Substitutions in a nanobody against ribosomal protein uS17

The target is bacterial small ribosomal subunit protein uS17.

Target sequence: MVETVKLERGVRKTRQGQVVSKSGRKSIVVMTERRRVHPVYGKVIRETRKFHVHDESDEAQVGDMVRIVETRPLSRTKRWRLVERLGASKQTV

Starting nanobody, numbered sequentially along the chain: QVKLQESGGGLVQPGESLTLSCAVSVRGSVAFDAGWYRQAPGKQREMVASISIFDSTDYLDSVKGRFTVSRDNTKNTVKLQMNSLKPEDTAIYYCNAELYRPDRDENYWGQGTQVTVSS

Predicted complex (target, then binder):
Amino acid sequence: MVETVKLERGVRKTRQGQVVSKSGRKSIVVMTERRRVHPVYGKVIRETRKFHVHDESDEAQVGDMVRIVETRPLSRTKRWRLVERLGASKQTV
Amino acid sequence: QVKLQESGGGLVQPGESLTLSCAVSVRGSVAFDAGWYRQAPGKQREMVASISIFDSTDYLDSVKGRFTVSRDNTKNTVKLQMNSLKPEDTAIYYCNAELYRPDRDENYWGQGTQVTVSS
């Protein structure tokens, strides 16, 4: 029996975050938040990152929660594309 | 243009409540973190409460349990519920918003609303 090993290019990273602005046609900015415990002080800290994301359909709106995936560079800053709109972010009130 | 307009200040007696509101006027759609700061005469401005786009809140220790910050993104308003007010809470209260623009983050302040708690 011969085992076949597929050569795979790297695993594409995915993230979930909120659309915070639109940077142009088919271009959005998505922010993610991660909570962790500071290793020295023991306090909960928030870490945020911005991602410049391609939105092929141009349908994402500020406030949408979205899933994005890593892709080949589409511009100087866009290395992510929109995969799925998850709905509006829940807000206080 | 971006404008922040506070309202809801006034004169109250100790133990009473006030609700401050901040209307955030901006062209287009942009997400923002918001906060309330206060400044008493002769003192530095201090953060009182903040709320992020992810609904994470933070409070000045002396107001925890008495003040609650919230937001309504459909109306672009931020509110501060102030309960059990004390004379030490007397100050001008300012709304702050940090807008997450594509090229840079921008910070804006309102003109303030006076809160006076009689002694």

All structures and changes in binding described here are computed predictions, not experimental observations.

The first trial makes A31→M, D55→P and P102→S in the nanobody, and it ranks worse than the start. Binder A31 originally rests against target V20, their backbones hydrogen-bonded, while D55 touches target Q91 and P102 lies across target S21, S23 and V29. The variant cannot be placed reliably, so we cannot tell which contact suffers. The start remains the working design.

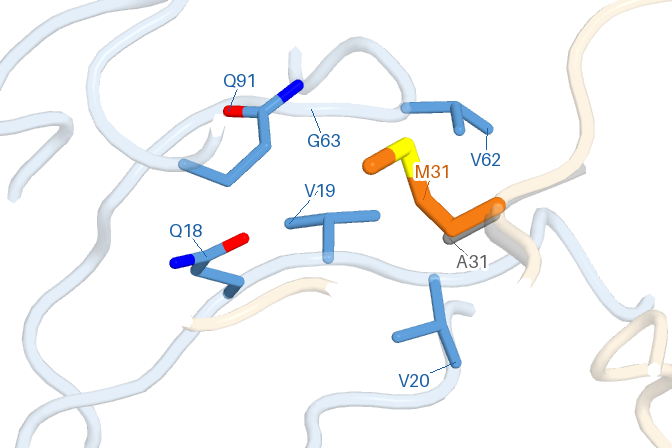
A31→M near target Q18, V20 and V62, with the old side chain gray, the new one orange and target residues blue. Throughout, dashed lines are the polar contacts of just the one model drawn; only those that persist from model to model count as bonds in the text.

With S29→I and A31→N, the nanobody ranks far worse. Both positions are in CDR1, where S29 leans on target V62 and A31 pairs with the strand carrying target V20. Larger side chains might crowd this close approach, though there is no dependable structure to check.

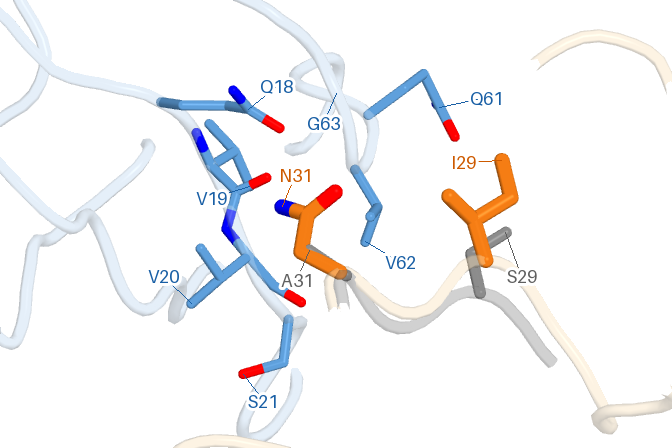
A31→N and S29→I near target V20 and V62, overlaid on the earlier pose.

Next, F32→Y, Y100→H and P102→A together rank better. In CDR3, H100 does what tyrosine did, contacting target V20, M31 and K50 with a backbone hydrogen bond to S21. A102 gives up proline's contact with target V29 but stays against S23 and adds a backbone hydrogen bond to S21. Alanine has the amide hydrogen that proline lacks, a plausible advantage beside a strand, although its effect is not isolated. Neither residue at binder position 32 steadily touches the target. All three substitutions enter the working design.

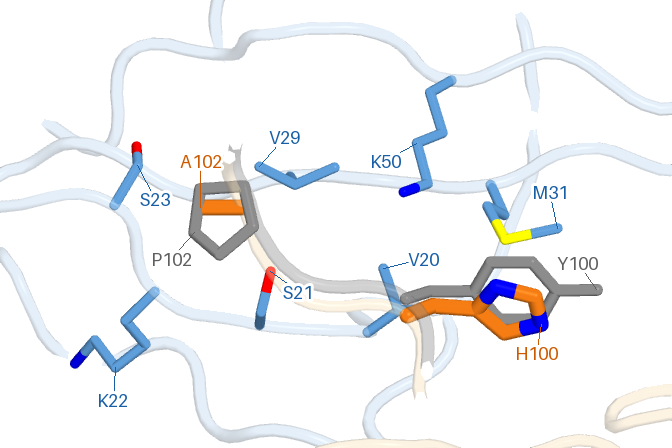
Y100→H and P102→A with target V20, S21, S23, V29, M31 and K50.

Combining A31→I, H100→V and R101→F ranks far worse, and the binding mode becomes uncertain. Binder A31 and H100 both sit on target V20, and R101 makes a backbone hydrogen bond to target K50. Branched side chains may fit poorly around V20, but any of the substitutions could be responsible.

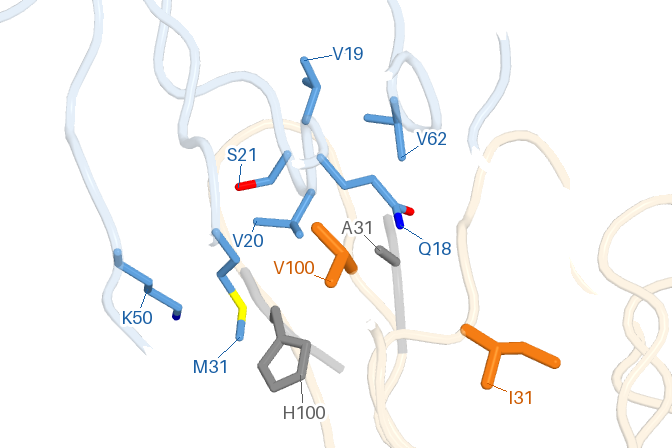
H100→V and A31→I around target V20, M31 and K50, overlaid on the earlier pose.

The pair A31→Y and F54→Y ranks far worse. In the working design, F54 of CDR2 spreads its ring over target M31, T32 and E33. Tyrosine adds only a hydroxyl there, but a whole ring at binder position 31. Crowding in CDR1 is a reasonable guess, with no trustworthy pose to confirm it.

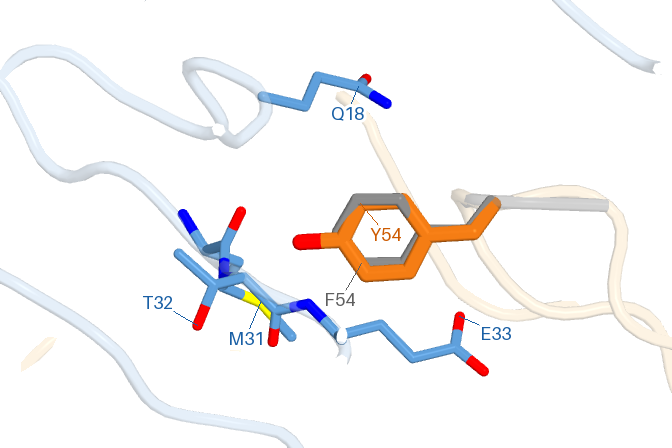
F54→Y beside target Q18, M31, T32 and E33, overlaid on the earlier pose.

V30→I with the reversion H100→Y ranks far worse and yields no convincing complex. Binder V30 only grazes target V20 and V62, and tyrosine at 100 made the same contacts in the starting design as histidine does now. The contacts do not explain so large a drop.

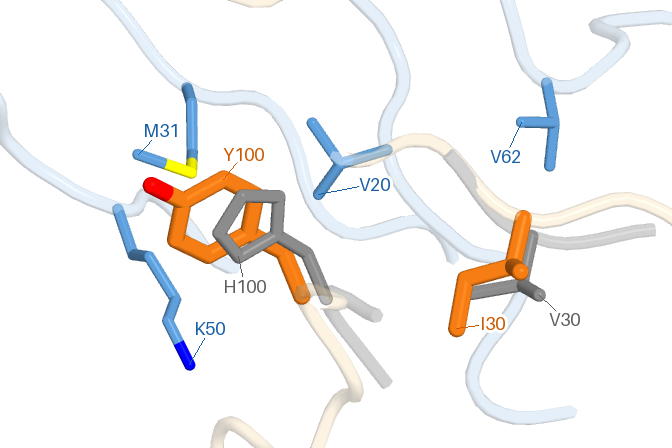
H100→Y and V30→I with target V20, M31, K50 and V62.

The trial of D55→N and D103→Y ranks better. Binder D103 had no steady partner, whereas Y103 lies against target S23 and H52, extending the CDR3 footprint. N55 merely loses a glancing contact with target Q91. The new aromatic packing is the likeliest explanation, though removing negative charge may also matter. Both substitutions are carried forward.

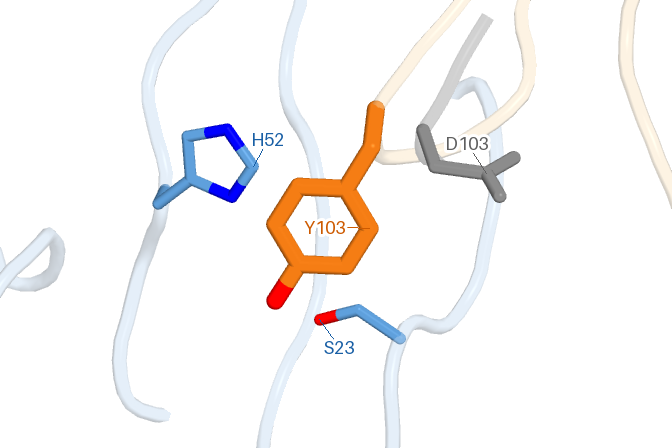
D103→Y with target S23 and H52.

Making F54→R and D105→E gives a design that ranks far worse, with no well-defined pose. Arginine puts a flexible, charged chain where a ring covered target M31, T32 and E33. Glutamate keeps the charge of D105 but lengthens the side chain that forms a salt bridge with target K50. Losing the ring seems the harsher change, but the two are not separated.

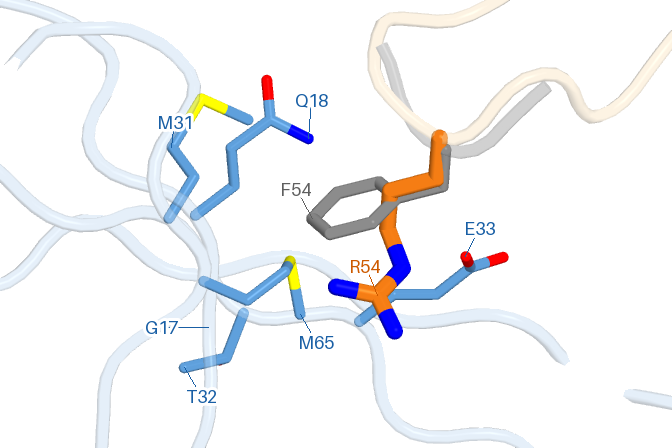
F54→R near target M31, T32, E33 and M65, overlaid on the earlier pose.

R101→K plus R104→L ranks worse. K101 preserves the backbone hydrogen bond to target K50, and L104 loses only arginine's faint contact with that residue. Nearby, however, binder A102 loses both its bond to target S21 and its packing against S23. The arginines may therefore help shape CDR3 even though their side chains do little at the interface.

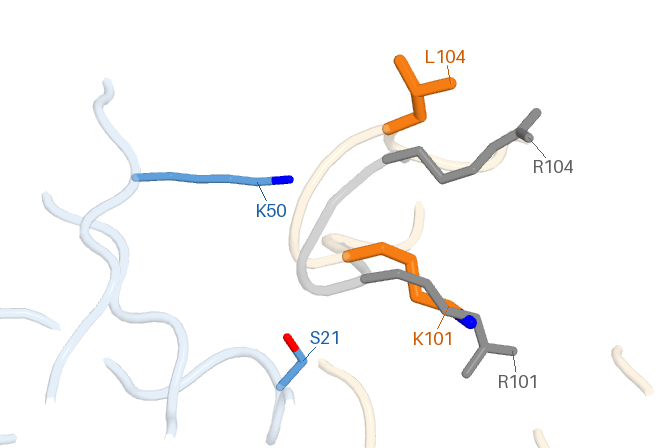
R101→K and R104→L with target S21 and K50.

When S29→V is paired with I53→L, the result ranks far worse. Locally little changes: V29 still touches target V62, and L53 keeps the backbone bond to target Q18 and the packing on Q18 and M31. Binder F54 even gains contact with Q18. But the backbone hydrogen bonds from A31 to target V20 and from H100 to target S21 disappear, suggesting that the new side chains shift the loops off the strand.

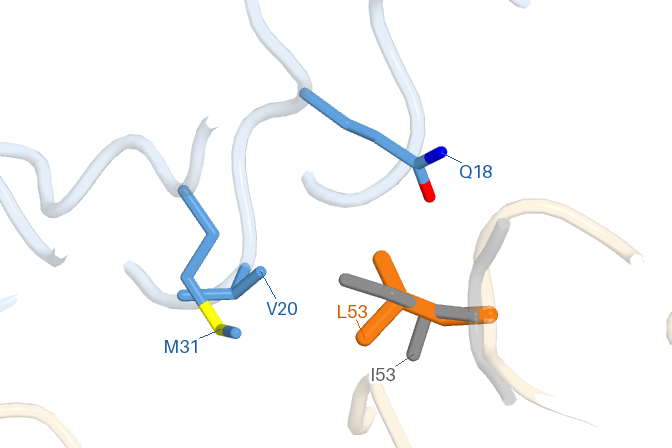
I53→L with target Q18, V20 and M31.

F54→N and H100→S rank far worse together. The original rings both contact target M31, one from CDR2 and one from CDR3. Small polar replacements would presumably leave that hydrophobic surface poorly covered, though the variant's placement is too uncertain to show it.

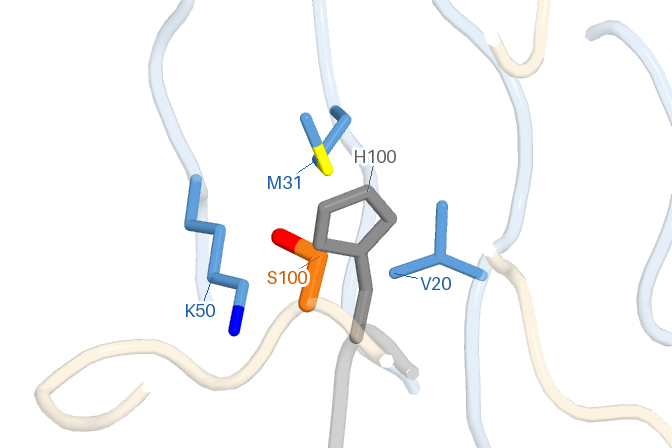
H100→S near target V20, M31 and K50, overlaid on the earlier pose.

With I53→T and E98→I, the nanobody ranks better. T53 gives up isoleucine's contact with target M31, but keeps the packing and backbone bond at target Q18 and adds a hydrogen bond to it, as a hydroxyl can. Around it, binder S52 gains a hydrogen bond to target E33, and F54 now also reaches target Q18 and M65. CDR2 appears to seat more closely. Binder position 98 has no steady target contact before or after, but could contribute indirectly. Both substitutions join the working design.

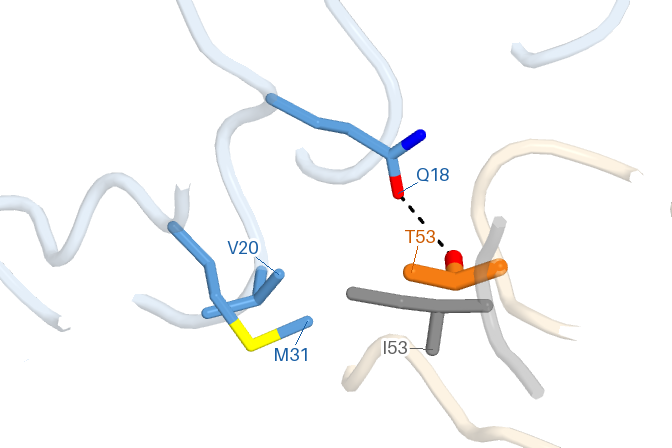
I53→T with target Q18, V20 and M31.

S29→E, Y103→M and D105→N leave the ranking about the same. E29 still touches target V62, M103 loses the packing on target S23 and H52, and N105 replaces the salt bridge to target K50 with a hydrogen bond. Either these positions are forgiving or the effects offset one another. The working design is unchanged.

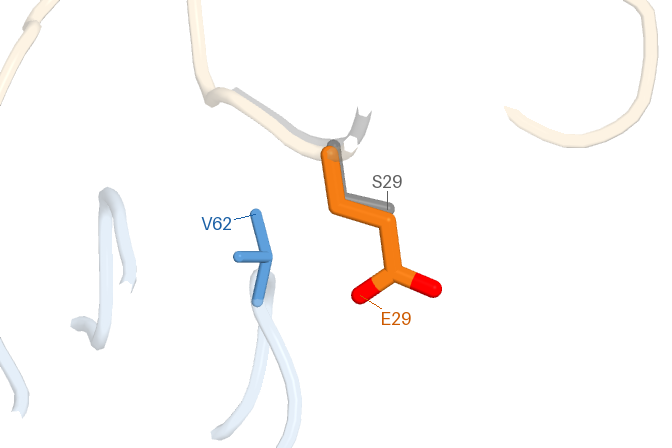
S29→E beside target V62.

A variant carrying V30→I, F54→Y and H100→L ranks far worse and has no reliable pose. Binder V30 only brushes the target, but F54 is now surrounded by target Q18, M31, T32, E33 and M65, where a hydroxyl may be hard to accommodate. Leucine also removes the flat ring over target V20 and M31, so the cause stays ambiguous.

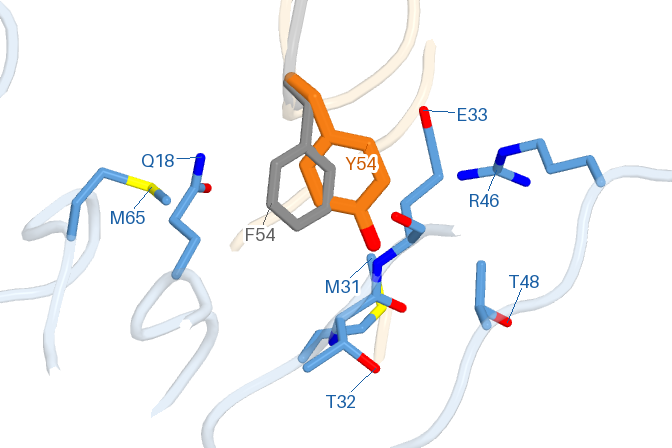
F54→Y among target Q18, M31, E33 and M65, overlaid on the earlier pose.

The combination of F54→L, S56→T and R101→I ranks far worse. It replaces the CDR2 ring, adds a methyl to the serine that hydrogen-bonds to target R35, and branches the residue with a backbone bond to target K50. The new contacts cannot be read with confidence, but leucine may be a poor stand-in for a broad aromatic face.

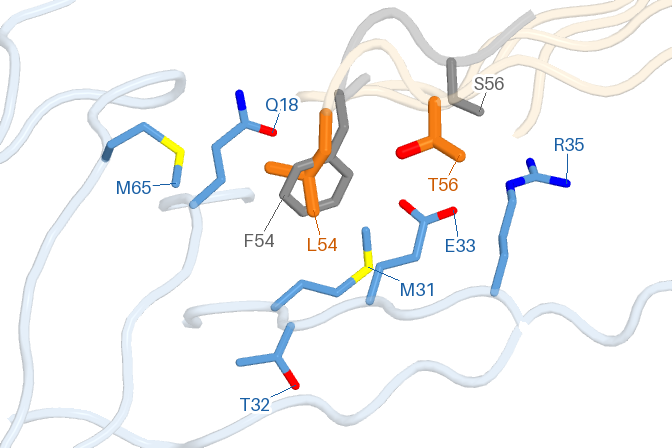
F54→L and S56→T with target Q18, M31, E33, R35 and M65.

Introducing A31→V and H100→W makes the design rank far worse. V31 touches target Q18 and V20, and W100 still covers target V20 and M31, yet each loses its backbone hydrogen bond. So do binder T53 and A102, the latter also leaving target S23. The added bulk seems to prop the loops away from the strand while their side chains stay in contact.

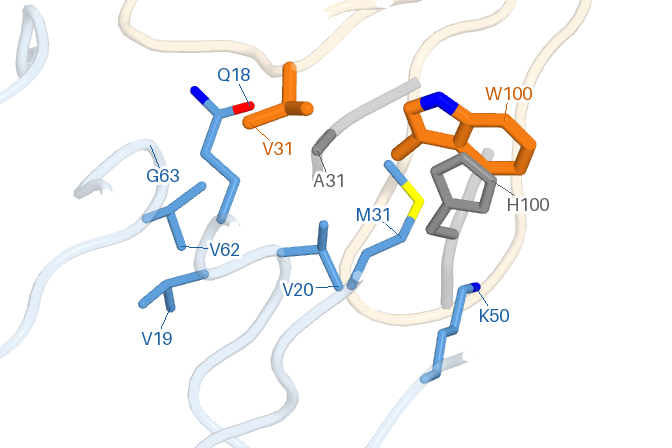
H100→W and A31→V with target Q18, V20 and M31.

V30→I, D33→E and T53→A rank worse as a set. I30 still only skims the target. Binder D33 forms a salt bridge with target R46 in the working design, and the longer E33 loses it despite having the same charge. A53 keeps the backbone bond to target Q18 but loses threonine's additional hydrogen bond and packing. Either loss could account for the decline.

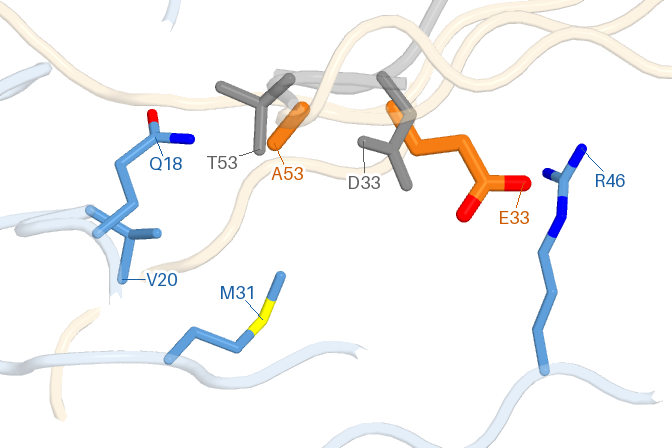
T53→A and D33→E with target Q18, V20, M31 and R46.

The best design overall is thus the working design carrying F32→Y, I53→T, D55→N, E98→I, Y100→H, P102→A and D103→Y. It ranks far better than the start, and its interface is predicted with moderate confidence.

Final sequence: QVKLQESGGGLVQPGESLTLSCAVSVRGSVAYDAGWYRQAPGKQREMVASISTFNSTDYLDSVKGRFTVSRDNTKNTVKLQMNSLKPEDTAIYYCNAILHRAYRDENYWGQGTQVTVSS

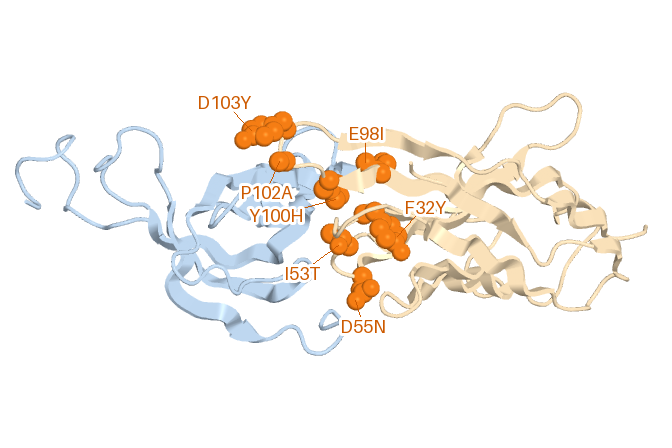
The final complex, with the target pale blue, the nanobody pale orange and side chains that differ from the start as orange spheres.

For uS17, the predictions favor a binder that makes backbone hydrogen bonds along the target strand from Q18 to S21, here through binder positions 31, 53, 100 and 102. The preferred side chains are compact: alanine at 31 and 102, threonine at 53 for its extra bond to target Q18, and a modest ring such as histidine at 100. Phenylalanine at binder position 54 covers the patch around target M31. Around this core, binder D33 and D105 pair with target R46 and K50, binder S52 and S56 hydrogen-bond to target E33 and R35, and binder Y103 reaches target S23 and H52. Positions 29, 103 and 105 of the binder appear to allow some variation.

The predictions disfavor designs that enlarge binder A31, replace F54, or put tryptophan or a nonaromatic residue at 100, although each of these changes comes only alongside others. Above all, they argue against side-chain packing gained at the expense of the backbone hydrogen bonds.